The target was a YwbE family protein.

Target sequence: MDKRSDTRANGTRRDAIRPGCIVDIVLKEDQRSGKVTRGIVQDLLTNSATHPHGIKVRLRDGRVGRVACVIGTEESSGTGH

Starting nanobody binder, numbered sequentially along the chain: QVQLVESGGGVVQPGRSLRLSCAASGSISSIHNMGWYRQAPGKQRELVASIVVSGGRTNYADSVKGRFTISRDNSKNTMYLQMNSLKPEDTAVYYCYADVFLYRNGKPVGAREYWGQGTQVTVSS

Co-folded model of the target and the binder:
């Protein structure tokens, strides 16, 4: 087991996820394999404070899935804002 | 720093094609994905197509599937959007974008987005 998995926040709490942060998500088509896709959060789609299978998000590349881990949360200044 | 330069926009009749280009320069080794958004007057900017640099996975808005194709030429650090069967509803300013991961001590810690200036596409008879 990778020691880094012991320190990563899981994706079940909405308050741990912000637009602009890096996450690993599980796409609908990858639910059986559990393969993750890394990307940058555009929108949070789950409204509840928690979800047992992970908060659903839309990435900036348009893909949608449930957050497995939160990878990086440092703020960035996007040139498009 | 990443700079993005778009080209290929113009005015065309319905049913015709255009090919947009986006050349990336600067610190391009950290680009995670690139793509196109578009914004029509009075509407919010919407995703058109994206491509992940590693592995080349693509994604398309439903409104353009089967008509638009995104691709990338690794040797030139250039991304393309082939737009076939254009409709008046495709009229918009098209923006190239790139998402760049920021690293500290080999770990991804955040992200930054970069945008081009936009290129106008007008589909009108």

All structures and binding effects here came from computation rather than measurement.

With H32Y+N59P, the binder was predicted to bind less readily than the starting design, which remained the reference. In CDR1, His32 had hydrogen-bonded to the backbone of target Arg38; tyrosine instead lay along target Arg38, Gly39 and Ile40 and hydrogen-bonded to Asp61. In CDR2, proline replaced Asn59's bond to the target's Asp61 backbone with packing against Gly62. The pose shifted and binder Val109 lost its backbone bond to target Thr73, which may have outweighed the new contacts.

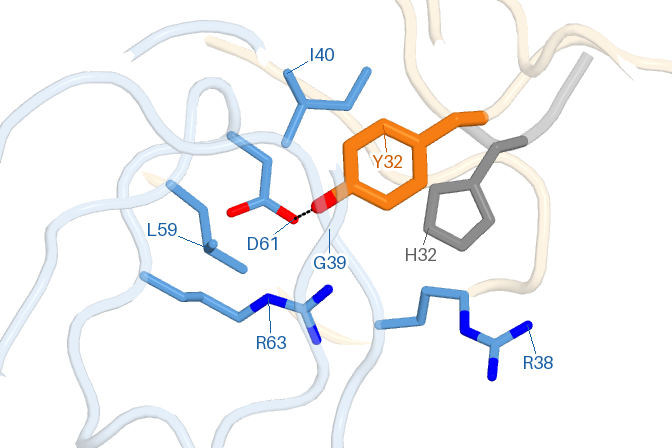
H32Y near target Arg38, Gly39, Ile40 and Asp61, with the old side chain gray, the new one orange and target residues blue. In every panel, a dashed line is a polar contact in that particular model; the text goes by what most predictions agree on, which may be fewer bonds.

In terms of predicted binding, Y97P+G110P was a large step backward, with no reliable pose. In CDR3, Tyr97 had only grazed target Arg60, and Gly110 had brushed target Ile22, Gly72 and Glu74. Proline restricts the backbone and removes its amide hydrogen, so either edit could have distorted the loop.

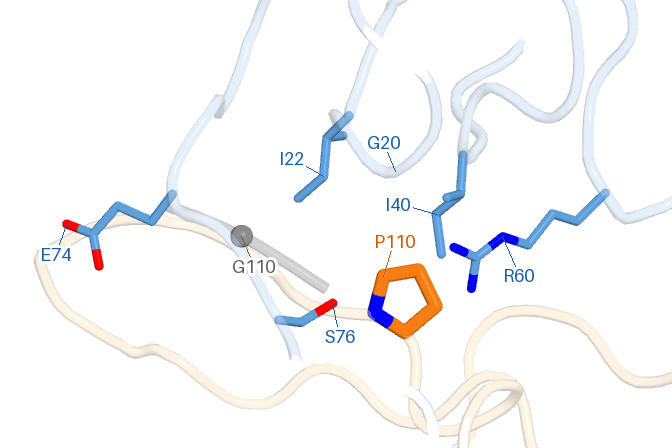
G110P laid onto the earlier pose, near target Ile22 and Glu74.

The computed affinity of A111V+E113R came out ahead, and this variant became the reference. In CDR3, Ala111 had touched target Ile40, and the larger valine reached Ile22 as well, plausibly filling that hydrophobic patch better. Arg113 replaced the binder's salt bridge to target Arg60 with a like-charge pairing. The bridge was evidently dispensable here, though neither edit could be credited alone.

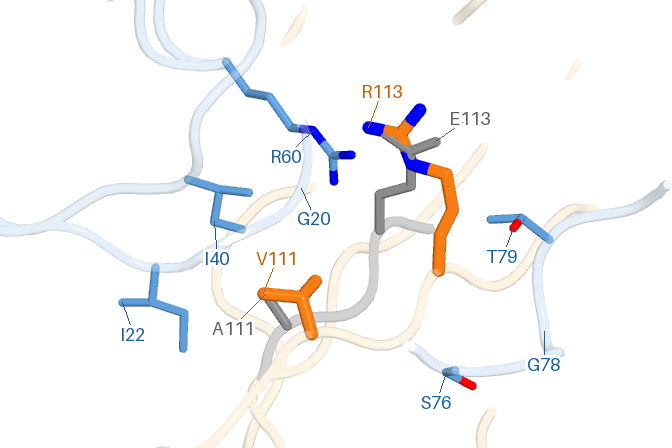
A111V+E113R beside target Ile22, Ile40 and Arg60.

For P108L+G110N, modelled binding deteriorated sharply. Both CDR3 positions had made only light contact. Leu108 now rested against target Ile22, Arg38 and Ile71, while Asn110 hydrogen-bonded to target Thr73 and touched Glu75. Binder Val111 gained backbone bonds, but target Glu74 lost its salt bridge with binder Arg104 and its backbone bond with binder Val109. The loop appeared to have settled into a less favorable arrangement.

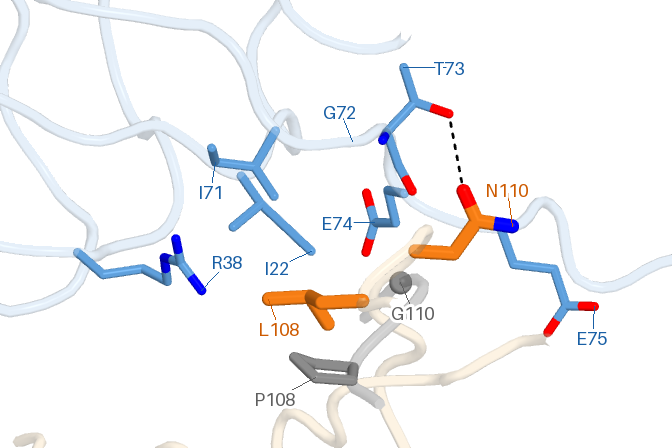
P108L+G110N among target Ile22, Arg38, Ile71, Thr73 and Glu75.

In the predicted complex, S50N+G110Y greatly reduced affinity. Asn50 in CDR2 kept the serine's hydrogen bond to the backbone of target Arg60. Tyr110 spread over target Glu74, Glu75 and Ser76, well beyond glycine's light touch, but binder Val109 lost its backbone bond to target Thr73 and binder Arg112 left target Ser76. The ring may have displaced the neighboring backbone.

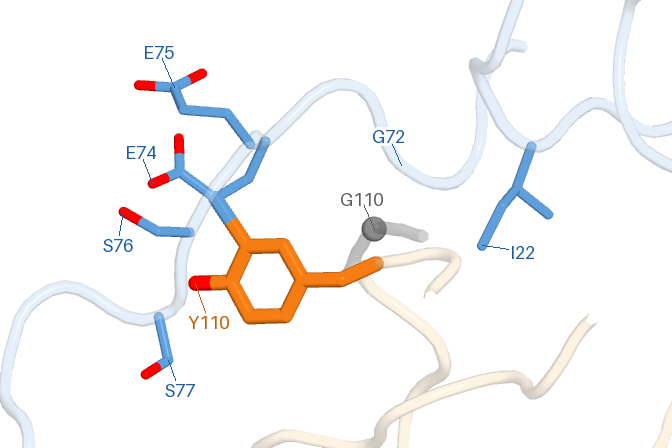
G110Y beside target Glu74, Glu75 and Ser76.

Carrying R57G+G110L, the binder was expected to bind far less readily, and it could not be placed with confidence. Arg57 in CDR2 had lain against target Asp61 and Arg63, despite sharing the latter's charge. Glycine left no side chain for that packing, while leucine added bulk where CDR3 passed close to target Glu74. Either could have been costly.

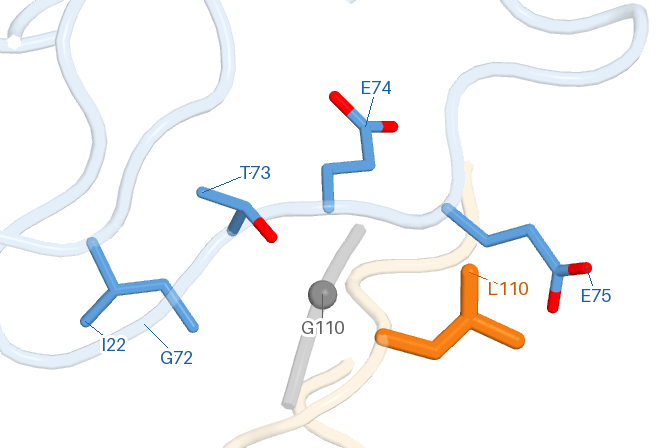
G110L near target Ile22, Gly72, Thr73 and Glu74.

T58S+D99Q was a major setback for predicted binding and yielded no dependable complex. Thr58 in CDR2 had scarcely reached target Asp61, whereas Asp99 in CDR3 had nestled against target Ile40 and formed a salt bridge with Arg60. Neutral glutamine cannot supply that charge pairing, making it the likelier cause, though it was not tested alone.

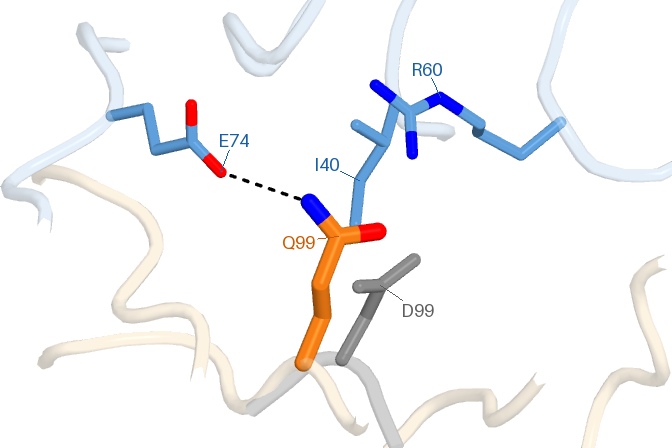
D99Q beside target Ile40 and Arg60.

The modelled affinity of H32F+S50Y fell far behind the reference, and its pose was uncertain. Binder His32 had been resting against target Ile40, and binder Ser50 had hydrogen-bonded to the backbone of target Arg60. Phenylalanine removed the histidine's polar atoms, and tyrosine may have been too large for a position so near the target's main chain.

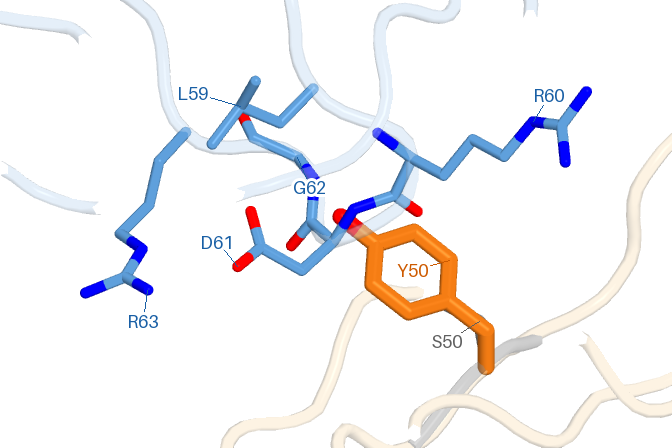
S50Y laid onto the earlier pose, near target Arg60, Asp61 and Gly62.

With V52T+L102F, predicted binding improved, and both edits were carried forward in a new reference. Thr52 in CDR2 touched target Asp61 as valine had, though binder Asn59 lost its packing there. In CDR3, Leu102 had made no steady contact, while phenylalanine reached target Glu74. A broad ring can cover the aliphatic part of a glutamate, which may have contributed alongside threonine's better polar match to Asp61.

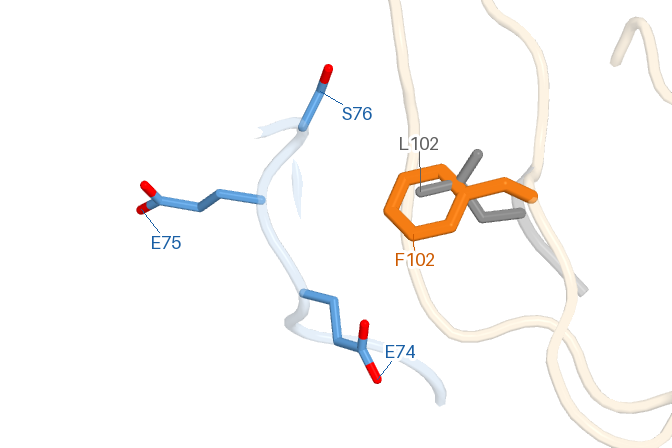
L102F beside target Glu74, Glu75 and Ser76.

For the modelled complex, R57N+D99E was a strongly affinity-reducing change. Binder Asn57 kept the contacts with target Asp61 and Arg63 without arginine's like charge. Binder Glu99 kept the Ile40 packing and the salt bridge to target Arg60, and binder Asn59 gained a hydrogen bond to target Gln42. These contacts did not explain the loss.

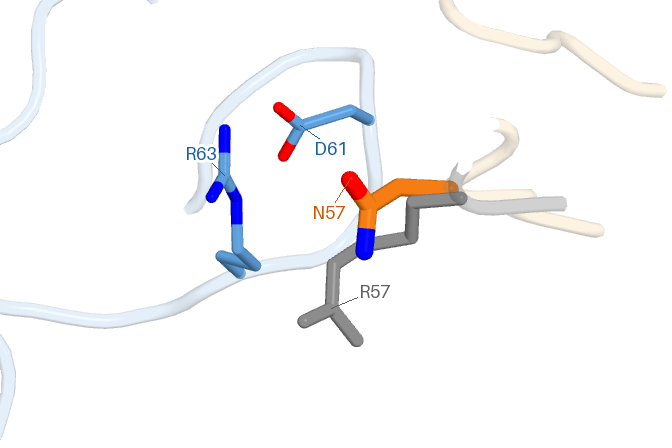
R57N beside target Asp61 and Arg63.

Given G110L+R113S, the binder was predicted to bind much less readily, with no trustworthy pose. Serine removed the like-charge pairing between binder Arg113 and target Arg60, which should have been harmless electrostatically. Leucine again replaced the CDR3 glycine beside target Ile22, Gly72 and Glu74. Its poor showing with different partner edits suggested that this position had little room for bulk.

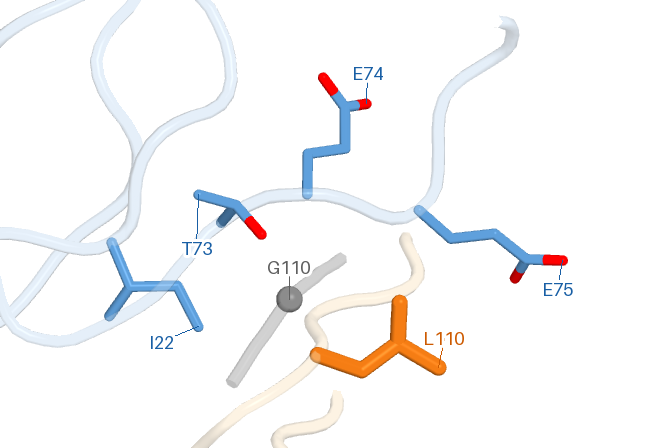
G110L near target Ile22, Thr73, Glu74 and Glu75.

In terms of computed binding, P108I+R112P was a long step back and produced no convincing complex. Binder Pro108 had skimmed target Ile22, Arg38, Ile71 and Gly72, and binder Arg112 had leaned on target Ser76. Removing one proline and adding another could have reshaped CDR3, besides sacrificing the arginine's contact.

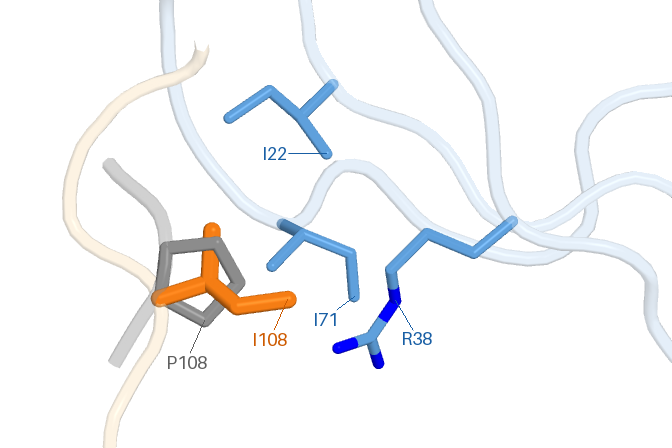
P108I near target Ile22, Arg38 and Ile71.

The predicted affinity of D99E+P108V came out far behind, again without a reliable pose. Glutamate lengthened the binder's acidic side chain at target Ile40 and Arg60, and valine replaced the binder proline near target Ile71. Both positions had already featured in large losses, hinting that aspartate's short reach and proline's rigidity mattered, although the effects could not be separated.

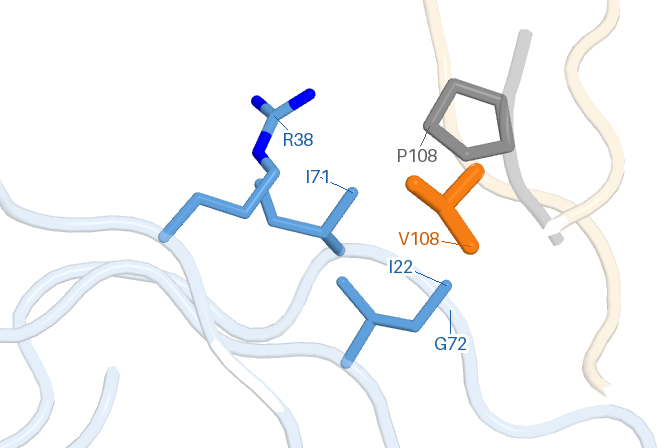
P108V laid onto the earlier pose, near target Ile22, Arg38, Ile71 and Gly72.

For N59R+F101T, expected binding deteriorated severely, and the binder's placement was unresolved. Asn59 in CDR2 had made only glancing contact with target Arg60, Asp61 and Gly62, while Phe101 in CDR3 had covered target Ile22, Arg38 and Ile40. Small, polar threonine probably could not replace that ring, and arginine may have added unwelcome charge near target Arg60.

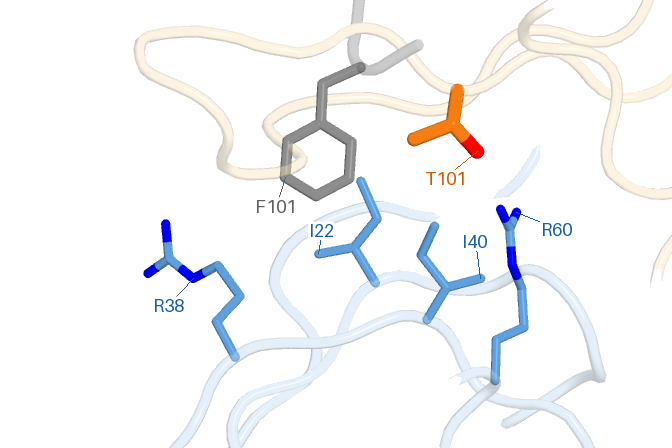
F101T beside target Ile22, Arg38 and Ile40.

In the computed complex, G55D+R57Y enhanced affinity, and it became the reference. In CDR2, Gly55 had lacked steady contact, whereas aspartate formed a salt bridge with target Arg63. Tyr57 kept the packing against target Asp61 and Arg63 without the like charge. Binder Thr52 now hydrogen-bonded to target Asp61, and binder Asn59 regained its packing there. Better charge matching was a plausible explanation, though charge removal had not sufficed in the Asn57 variant.

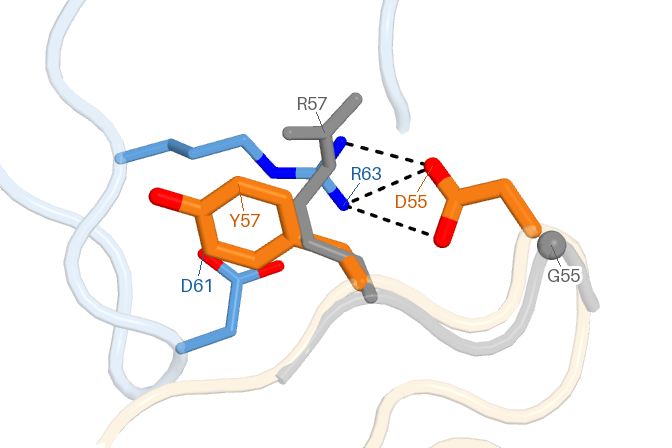
G55D+R57Y beside target Asp61 and Arg63, with the old binder laid onto the new pose.

With G110S+V111N, the binder was predicted to bind less readily, so the reference stood. Binder Ser110 brushed target Ile22 and Glu74 as glycine had. Binder Asn111 hydrogen-bonded to the backbone of target Gly20 and still touched Ile40, but gave up valine's contact with Ile22. Binder Pro108 gained packing, while binder Phe102 and Arg112 lost theirs around target Glu74 and Ser76. A polar amide may have suited the isoleucine patch poorly, or serine may have disturbed the loop.

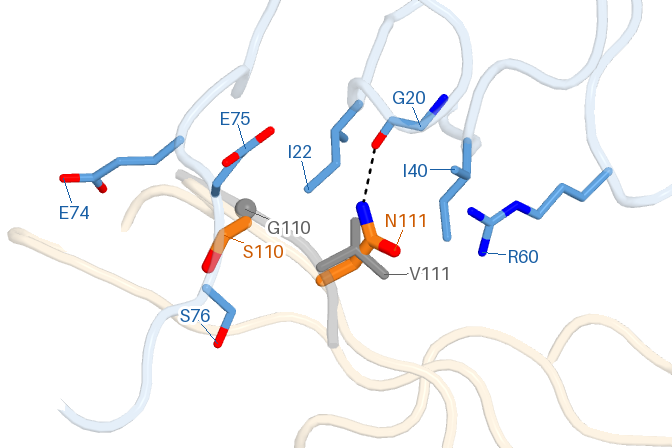
G110S+V111N among target Gly20, Ile22, Ile40 and Glu74.

The best design overall combined A111V+E113R, V52T+L102F and G55D+R57Y. It had a confidently modelled interface and was predicted to bind far better than the starting design.

Final sequence: QVQLVESGGGVVQPGRSLRLSCAASGSISSIHNMGWYRQAPGKQRELVASITVSDGYTNYADSVKGRFTISRDNSKNTMYLQMNSLKPEDTAVYYCYADVFFYRNGKPVGVRRYWGQGTQVTVSS

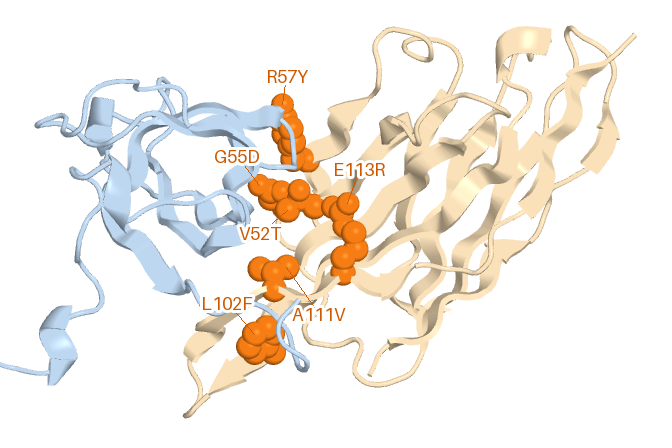
The final complex, with the target pale blue, the binder pale orange and side chains that differ from the start as orange spheres.

The predictions favored a binder that covered the target's Ile22 and Ile40 with hydrophobic side chains, here Phe101 and Val111, with His32 alongside. They favored a short acid, binder Asp99, opposite target Arg60. Around target Asp61 and Arg63, the preferred CDR2 offered a hydroxyl (Thr52), an acid (Asp55) and an aromatic ring (Tyr57). Along the target's Thr73 to Ser76 loop, the binder relied on backbone hydrogen bonds from Val109, a salt bridge from Arg104, and packing by Phe102 and Arg112.

Every variant that replaced binder Gly110, Pro108 or Asp99 was predicted to bind worse, as were those that enlarged Ser50, changed His32 or Asn59, or introduced proline. Because edits always came in pairs, these were cautions rather than isolated effects. Overall, the predictions favored preserving CDR3's shape and refining the side chains around it, since added contacts did not help when the loop's existing backbone bonds were lost.